An aspartate on a helix, beside a patch of hydrophobic side chains, marks this site on a bacterial RelE/StbE replicon stabilization toxin. The binder is an antibody Fv. All structures and binding outcomes here come from computed predictions, not measurements.

Target: MIYRIEFAKQAAKQLKALSSQEQQRIKSKIDALVSIPRPDGVVKLSGEEDLYRIRVGDYRIIYSIHDYQLLILVLKIGHRRDVYQ

Starting design: VH: DVQLQESGPSLVKPSQTLSLTCSVTGDYIGFTYNSWIRKFPGNRLEYMGYVGMGGDTYYNPSLKSRISITRDTSKNQYYLDLNSVTTEDTATYYCANFFADYWGQGTLVTVSA VL: DIVLTQSPATLSVTPGNSVSLSCRASQSVKNALHWYQQKSHESPRLLIKFTNELASGIPSRFSGSGSGTDFTLSINSVETEDFGMYFCQQHYNNLLTFGGGTKLEIK

Predicted complex (target, then binder):
């Protein structure tokens, strides 16, 4: 079962602001979600809807899963110190 | 408004490589999944494969040894290379996004001696 | 491969009448099924996504139903612009597959 990936406007801006090398690393991690939306090491965010976090180096990617529509919505991409504030 | 436009040769000889370009306007392909689909004479559609936003590819197993899908995000273009073509590769070739929500106009490619 | 079988191959209808087109999958695809229309000399146009969700800009006379292995596209009160080919497509796995199509033609 495969999921489509979409970006919220904030997440797209955050990704574009990173270096080409960091964008590539993050894009590769996001690509893996297409077939494995809840990978090993994913963190479900407590007290939130169906929200998840994965790591790429010092960056954190926050996304929601909409299983009925086979959709992953990437909500935030940011440095680990900033992503929860 | 996303638009996809195929370009390339309309005639290719057997054993050569078919090379096509998809030019995309209205969206940045660096954050999208981009695919190729072909339609044979007789209305049979075949999904050929895709390239993901990180550059990973998936190819139809029937084409796996002959197909390459690549991209150039600076030109907002992605590409199909199909090696060692035969007359059975004669088809209309479409570029499309991941789930084929949007399709290009299609380009007829004839493989003939 | 997930095989999609469409029936009938050809459907003749007088404008104003309603029709149903069938798509059957060789295994469950849950709700991961799209319907397309393709008119002569045009590219395919998305009509229905995820079994029953009407695509943007598509008239409400089109609707979709089904689940798992059996799917139906319905057209209430067919209009002359509706004649052409109709395809189903599954996207349950990485290898997307299409049905063989149903030709909708004037009776």
């Amino acid at each position: 079962m495969i999921y489509r990936i979409e970006f919220a406007k904030q997440a797209a801006k955050q990704l574009k602001a990173l270096s080409s090398q960091e964008q590539q690393r993050i894009k590769s991690k996001i690509d893996a979600l297409v077939s494995i939306p809840r990978p090993d090491g994913v963190v479900k965010l407590s007290g939130e809807e169906d929200l998840y976090r994965i790591r790429v180096g010092d960056y954190r990617i926050i996304y929601s899963i909409h299983d009925y529509q086979l959709l992953i919505l990437v909500l935030k991409i940011g440095h680990r110190r900033d992503v929860y504030q | 408004d996303v638009q996809l436009q195929e370009s390339g040769p309309s005639l290719v000889k057997p054993s050569q490589t078919l090379s096509l370009t998809c030019s995309v306007t209205g969206d940045y392909i660096g954050f999208t999944y981009n695919s190729w689909i072909r339609k044979f004479p007789g209305n049979r559609l075949e999904y050929m494969g895709y390239v993901g936003m990180g550059g990973d590819t998936y190819y139809n197993p029937s084409l796996k040894s002959r197909i390459s899908i690549t991209r150039d995000t600076s030109k907002n273009q992605y590409y199909l290379d199909l090696n060692s073509v035969t007359t059975e590769d004669t088809a209309t070739y479409y570029c499309a996004n991941f789930f084929a929500d949007y399709w290009g106009q299609g380009t007829l490619v004839t493989v003939s001696a | 491969d997930i095989v999609l079988t469409q029936s009938p191959a050809t459907l003749s209808v007088t404008p104003g009448n309603s029709v149903s087109l069938s798509c059957r999958a060789s295994q469950s695809v849950k709700n991961a099924l799209h319907w397309y229309q393709q008119k002569s000399h045009e590219s395919p146009r998305l009509l229905i996504k995820f079994t029953n969700e009407l695509a943007s800009g598509i008239p409400s006379r089109f609707s979709g139903s089904g689940s798992g292995t059996d799917f139906t596209l319905s057209i209430n009160s067919v209009e002359t612009e509706d004649f052409g080919m109709y395809f189903c497509q599954q996207h349950y796995n990485n290898l997307l597959t299409f049905g063989g199509g149903t030709k909708l033609e004037i009776k």

H: and L: mark the antibody's heavy and light chains, each numbered sequentially, and residues without a prefix are the target's. At the start, the heavy chain covers that aspartate, Asp31, while both chains meet the target's N-terminus. Each variant is made from, and compared with, the best design so far.

## Variant 1

H:Thr32 in CDR-H1 has no stable contact with the target. What does H:Thr32→His do?

Prediction: Affinity decreases sharply, and no reliable pose emerges. Contacts do not explain this, though the larger ring may distort the loop.

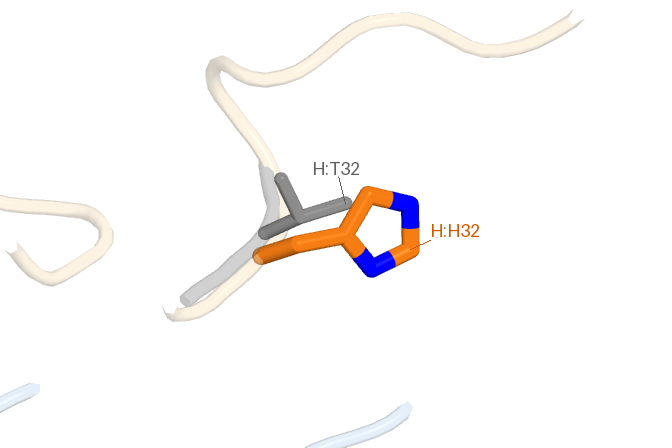
H:Thr32→His overlaid on the earlier pose, with the old side chain gray and the new one orange; target residues, blue in these close-ups, are too distant to appear. In every panel, a dashed line is a polar contact in that particular model; the text goes by what most predictions agree on, which may be fewer bonds.

## Variant 2

L:Tyr92 in CDR-L3 rests on Met1 and forms backbone hydrogen bonds with Met1 and Ile2. How does L:Tyr92→Val fare?

Prediction: Affinity decreases, and the pose is uncertain. Valine branches close to the backbone, which may disturb that pairing.

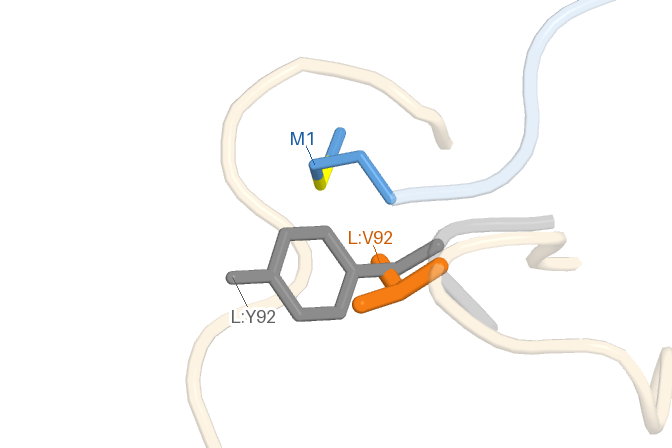
L:Tyr92→Val beside Met1.

## Variant 3

H:Met53 in CDR-H2 lies against Ile5, Phe7, Lys27 and Ile30, its backbone bonded to Asp31. H:Phe98 in CDR-H3 contacts Ile2 and Val34, and L:Asn93 grazes Ile2. What follows from H:Met53→Tyr + H:Phe98→Arg + L:Asn93→Tyr?

Prediction: A large decrease in affinity follows, with no dependable pose. A rigid ring may crowd methionine's niche, and arginine brings charge to a nonpolar surface.

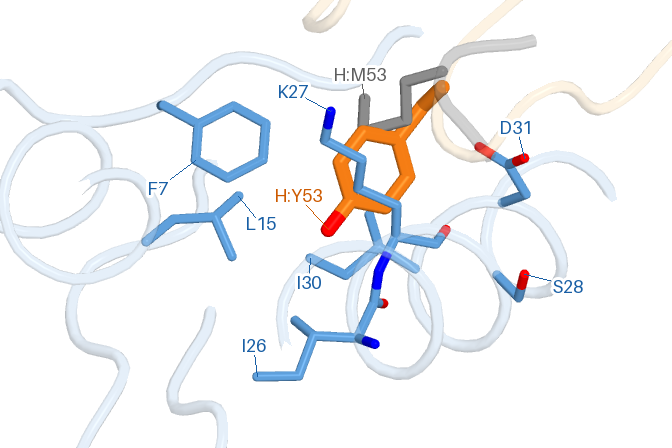
H:Met53→Tyr overlaid on the earlier pose, near Phe7, Lys27, Ile30 and Asp31.

## Variant 4

H:Phe31 in CDR-H1 meets Leu15, Lys16 and Lys27. H:Phe99 in CDR-H3 meets Ile2 and Arg4, and L:Glu53 brushes Gln69. What about H:Phe31→Tyr + H:Phe99→Tyr + L:Glu53→Asn?

Prediction: Affinity decreases, leaving the placement unclear. The added hydroxyls may be costly to bury, but no replacement is isolated.

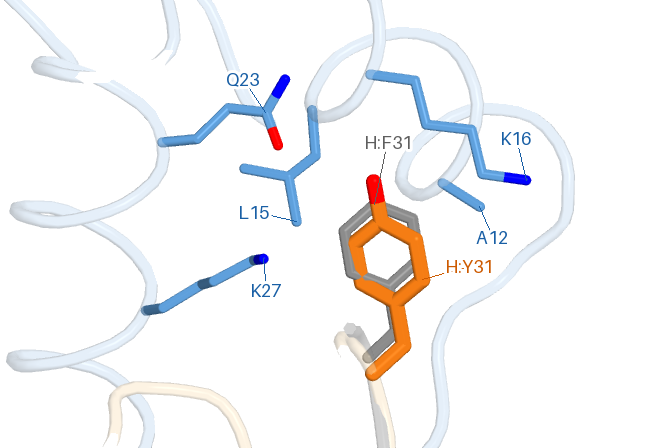
H:Phe31→Tyr near Ala12, Leu15, Lys16 and Lys27.

## Variant 5

L:Asn52 in CDR-L2 just reaches Tyr68. What is the effect of L:Asn52→Trp?

Prediction: Affinity decreases greatly, and the complex cannot be placed reliably. Tryptophan may be too bulky for this edge of the interface.

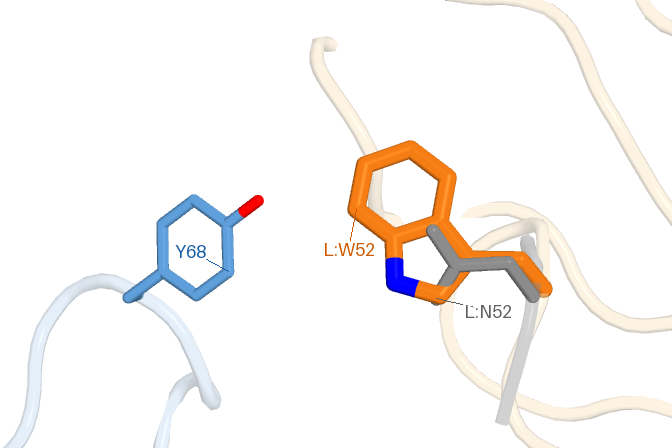
L:Asn52→Trp beside Tyr68.

## Variant 6

H:Gly54 in CDR-H2 hydrogen-bonds through its backbone to Gln24 and Asp31. H:Phe98 contacts Ile2 and Val34, and L:Tyr92 pairs with Met1 and Ile2. How does H:Gly54→Ser + H:Phe98→Met + L:Tyr92→Asn compare?

Prediction: Affinity increases greatly, and all three replacements carry forward. H:Ser54 keeps the backbone bonds, adds a side-chain hydrogen bond to Asp31, and nestles against Lys27 and Ser28. H:Met98 and L:Asn92 make only light contact. Elsewhere, H:Asp101 gains a salt bridge to Arg4, while the links from H:Met53 to Ile5, L:Lys30 to Met1 and L:Asn31 to Tyr68's backbone are lost. The new polar bonds plausibly outweigh the losses, though the credit cannot be divided.

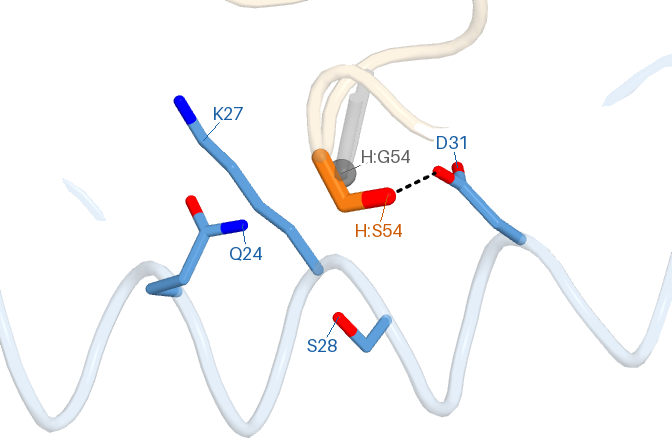
H:Gly54→Ser among Gln24, Lys27, Ser28 and Asp31.

## Variant 7

H:Tyr33 in CDR-H1 lies against Ile5, Asp31 and Val34 and, like H:Ser54, hydrogen-bonds to Asp31. L:Phe50 in CDR-L2 covers Gln69 and Leu70. What does H:Tyr33→Pro + H:Ser54→Tyr + L:Phe50→Trp do?

Prediction: Affinity decreases steeply, without a trustworthy pose. Proline cannot donate a hydrogen bond and tyrosine is much larger than serine, so the grip on Asp31 probably suffers.

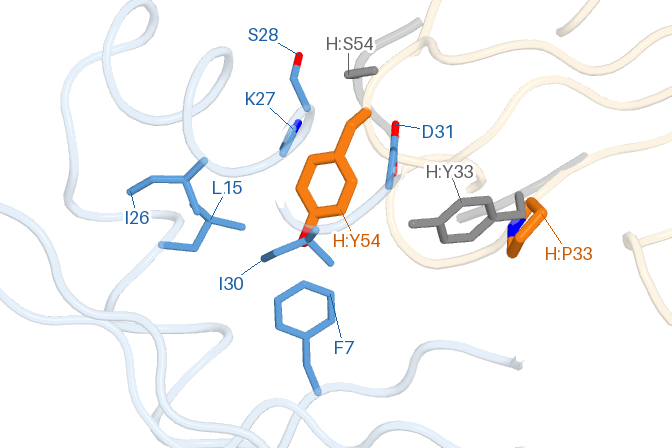
H:Ser54→Tyr and H:Tyr33→Pro overlaid on the earlier pose, near Phe7, Lys27, Ser28 and Asp31.

## Variant 8

H:Met98 lightly touches Ile2 and Val34. What happens with H:Met98→Arg?

Prediction: There is a large decrease in affinity, and the pose is unresolved. Arginine, now tested alone, likely suits neither these hydrophobic neighbors nor the positive charge of nearby Arg4.

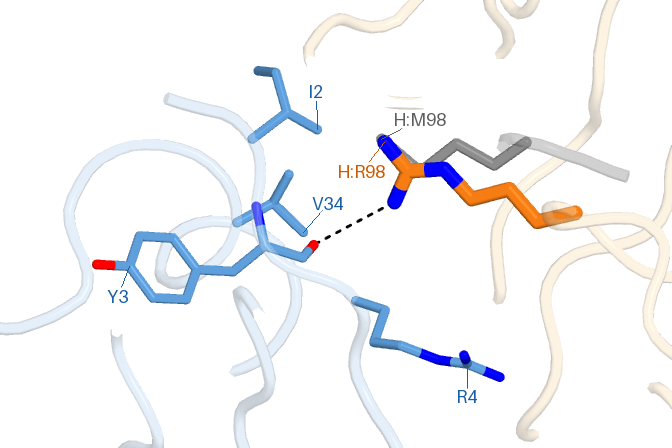
H:Met98→Arg near Ile2, Tyr3, Arg4 and Val34.

## Variant 9

H:Asp56 in CDR-H2 sits near the like charge of Asp31, and L:Asn52 now has no stable target contact. How does H:Asp56→Leu + L:Asn52→Gln fare?

Prediction: Affinity is essentially unchanged, and neither replacement is kept. H:Leu56 grazes Asp31, while L:Gln52 makes no lasting contact. The repulsion may be weak, perhaps because water screens it.

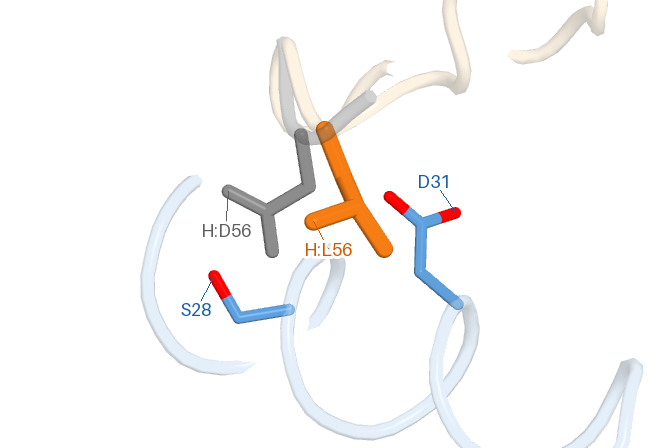
H:Asp56→Leu near Ser28 and Asp31.

## Variant 10

The backbone of H:Gly30 in CDR-H1 bonds to Lys27. H:Phe99 now lies along Ile2, Tyr3 and Arg4, and L:Asn31 skims Tyr68. What comes of H:Gly30→Ser + H:Phe99→His + L:Asn31→Ser?

Prediction: Affinity decreases substantially. H:Ser30 keeps the Lys27 bond, but L:Ser31 loses Tyr68. H:His99 contacts Ile2 and Arg4 and bonds to Ile2's backbone, yet gives up Tyr3. That bond may not repay the loss of a larger nonpolar ring.

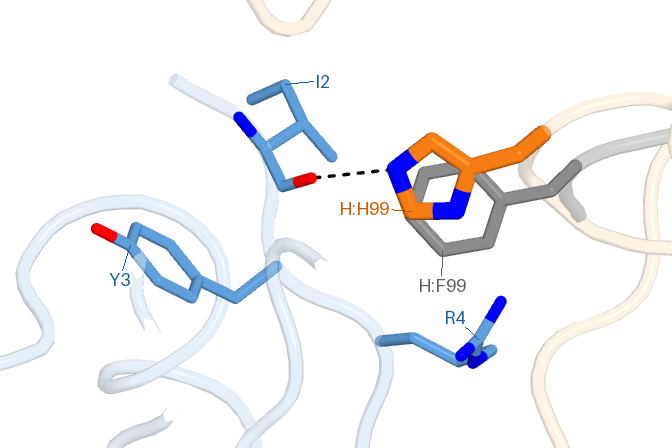
H:Phe99→His beside Ile2, Tyr3 and Arg4.

## Variant 11

H:Gly30 holds Lys27 through its backbone, and L:Phe50 rests on Gln69 and Leu70. What does H:Gly30→Leu + L:Phe50→Tyr do?

Prediction: Affinity decreases sharply. H:Leu30 touches Lys27 without the hydrogen bond, and H:Phe31 loses its Lys27 contact. L:Tyr50 stays against Gln69 and bonds to its backbone and to Arg4, but leaves Leu70. The new bonds apparently fail to offset these losses.

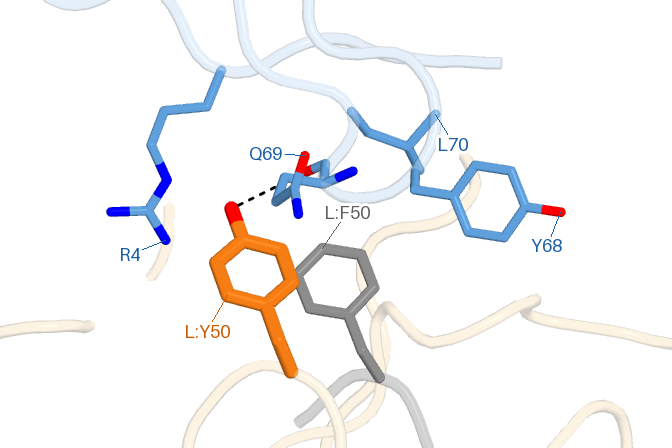
L:Phe50→Tyr among Arg4, Tyr68, Gln69 and Leu70.

## Variant 12

H:Tyr50 in CDR-H2 brushes Val34, and H:Phe99 spans Ile2, Tyr3 and Arg4. How does H:Tyr50→Val + H:Phe99→Ile compare?

Prediction: A large decrease in affinity results. Neither new side chain holds a target contact, and H:Asp101 loses its salt bridge, although L:Lys30 regains Met1. Branched aliphatic residues seem to lack the reach of the rings.

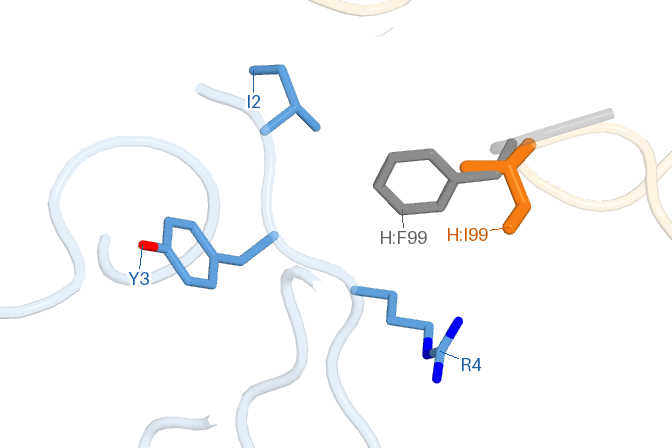
H:Phe99→Ile with Ile2, Tyr3 and Arg4.

## Variant 13

H:Asp101 in CDR-H3 forms a salt bridge with Arg4, and L:Asn93 in CDR-L3 grazes Ile2. What about H:Asp101→Ser + L:Asn93→Asp?

Prediction: Affinity decreases greatly. H:Ser101 loses touch with the target, while L:Asp93 still grazes Ile2. The missing salt bridge is the likeliest cause, though the new charge could contribute.

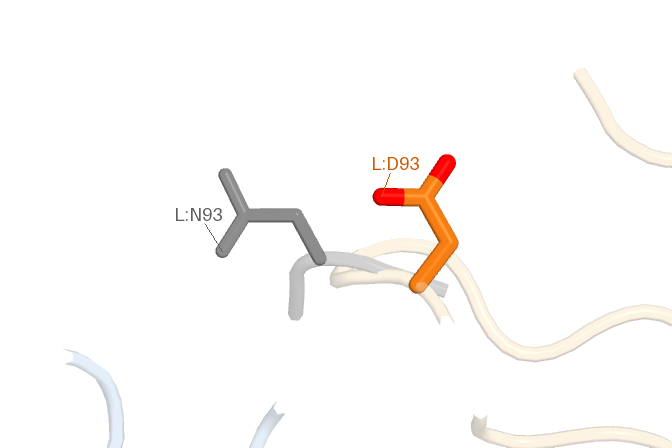
L:Asn93→Asp, with the old binder overlaid on the new pose and no target residue near enough to draw.

## Variant 14

H:Phe31 contacts Leu15, Lys16 and Lys27, and L:Ala32 in CDR-L1 just reaches Met1 and Leu70. What follows from H:Phe31→Leu + L:Ala32→Val?

Prediction: Affinity increases, and both replacements carry forward. H:Leu31 keeps only Lys16, while L:Val32 settles against Leu70. Valine may fill a small hydrophobic gap, and leucine may fit more easily than a ring; either could account for the gain.

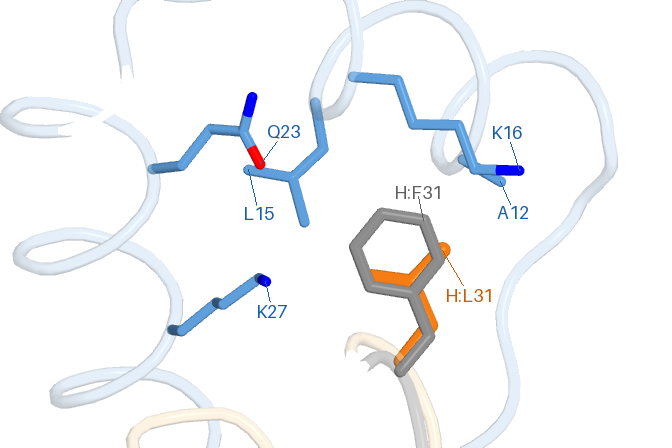
H:Phe31→Leu near Ala12, Leu15, Lys16 and Lys27.

## Variant 15

H:Phe99 lies along Ile2, Tyr3 and Arg4, and L:Asn94 in CDR-L3 skims Met1, Ile2 and Ser35. What does H:Phe99→Asn + L:Asn94→Asp do?

Prediction: Affinity decreases steeply, and no convincing pose remains. Asparagine probably cannot supply the ring's nonpolar surface, and aspartate adds charge beside Ile2.

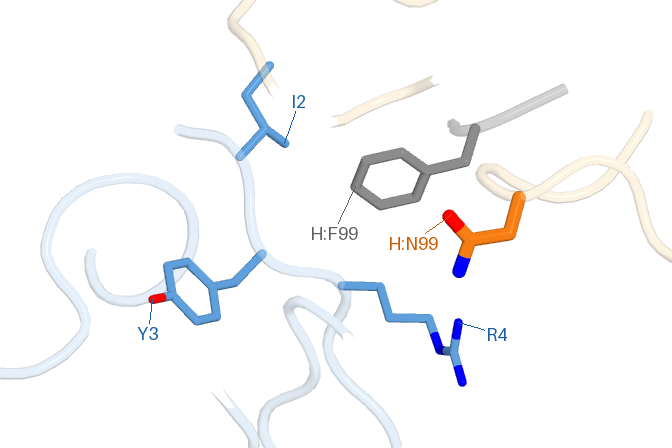
H:Phe99→Asn with Ile2, Tyr3 and Arg4.

## Variant 16

H:Leu31 rests on Lys16. In CDR-H2, H:Gly52 grazes Asp31 and H:Asp56 lies near it. How does H:Leu31→Lys + H:Gly52→Leu + H:Asp56→Glu fare?

Prediction: The decrease in affinity is large, and the pose uncertain. Lysine may repel Lys16, leucine may crowd Asp31, and glutamate retains the like charge.

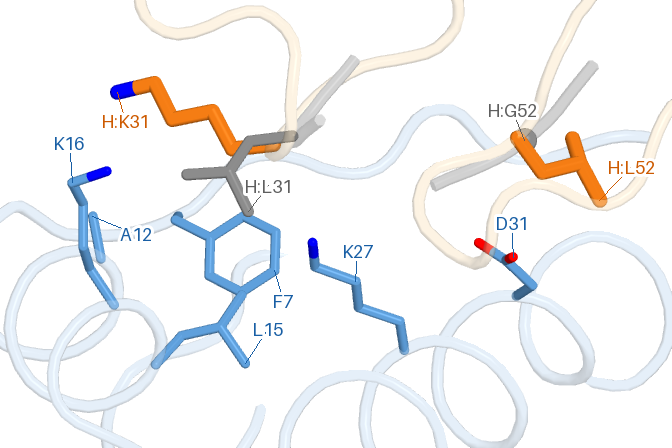
H:Leu31→Lys and H:Gly52→Leu near Phe7, Lys16, Lys27 and Asp31.

## Variant 17

H:Met53 contacts Phe7, Lys27 and Ile30, its backbone bonded to Asp31. What is the effect of H:Met53→Leu?

Prediction: Affinity increases, and the replacement carries forward. H:Leu53 keeps those interactions and also presses against Asp31. Its branched, less flexible side chain probably fills the niche more snugly.

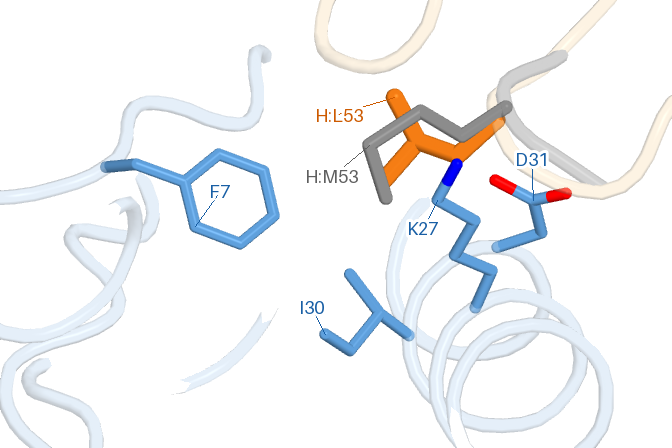
H:Met53→Leu among Phe7, Lys27, Ile30 and Asp31.

## Variant 18

H:Tyr28 in CDR-H1 leans on Lys16, and H:Leu53 sits among Phe7, Lys27, Ile30 and Asp31. What happens with H:Tyr28→Phe + H:Leu53→Met?

Prediction: Affinity decreases. H:Phe28 only brushes Lys16, and H:Met53 gives up the extra packing against Asp31. Undoing the previous gain could be explanation enough, so the cost of losing tyrosine's hydroxyl is unclear.

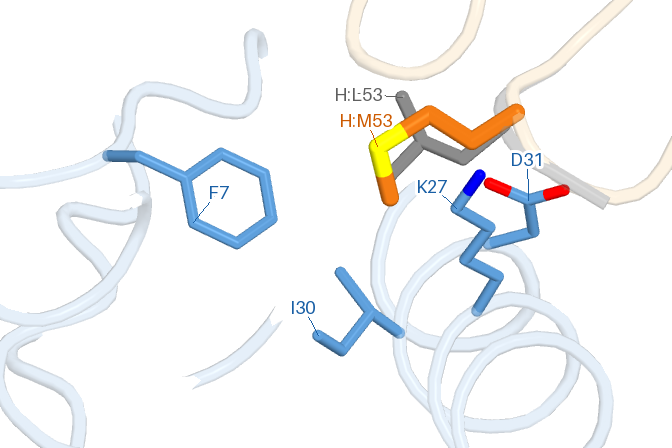
H:Leu53→Met among Phe7, Lys27, Ile30 and Asp31.

## The final design

Variant 17 is the best overall, with a confidently modelled interface and much higher predicted affinity than the start. It carries H:Phe31→Leu + H:Met53→Leu + H:Gly54→Ser + H:Phe98→Met + L:Ala32→Val + L:Tyr92→Asn.

Final sequence: VH: DVQLQESGPSLVKPSQTLSLTCSVTGDYIGLTYNSWIRKFPGNRLEYMGYVGLSGDTYYNPSLKSRISITRDTSKNQYYLDLNSVTTEDTATYYCANMFADYWGQGTLVTVSA VL: DIVLTQSPATLSVTPGNSVSLSCRASQSVKNVLHWYQQKSHESPRLLIKFTNELASGIPSRFSGSGSGTDFTLSINSVETEDFGMYFCQQHNNNLLTFGGGTKLEIK

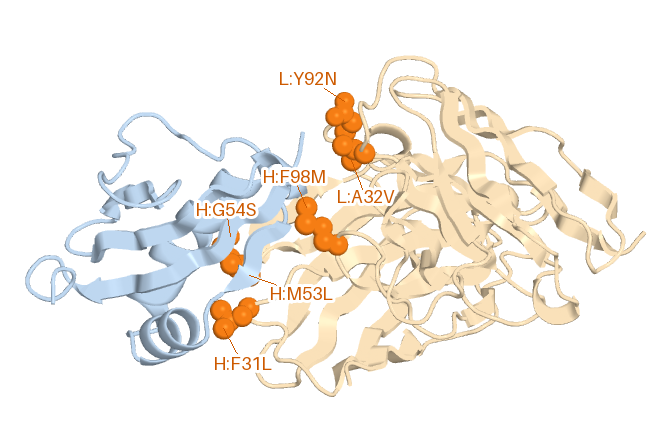
The whole final complex, with the target pale blue, the binder pale orange and side chains changed from the start as orange spheres.

## What this target wants

The predictions favor hydrogen-bond donors around Asp31, supplied by H:Tyr33, the small H:Ser54 and the CDR-H2 backbone. Beside them, H:Leu53 fills the niche at Phe7 and Ile30; it is the only favorable replacement isolated by a variant. In the final model, H:Leu31 reaches Phe7, Ala12 and Lys16, and H:Gly30 holds Lys27 through its backbone.

At the N-terminus, they favor the nonpolar ring of H:Phe99 along Ile2, Tyr3 and Arg4, with an acid at H:101 to pair with Arg4. Hydrophobic L:Val32 and L:Phe50 cover Leu70, and L:Asn92 bonds to Met1 through its backbone.

Tested alone, arginine at H:98, histidine at H:32, tryptophan at L:52 and valine at L:92 are all disfavored. Every variant replacing H:Phe99 or H:Gly30, or crowding Asp31 with larger side chains at H:52 or a ring at H:53 or H:54, also has lower predicted affinity, although other replacements always come with these.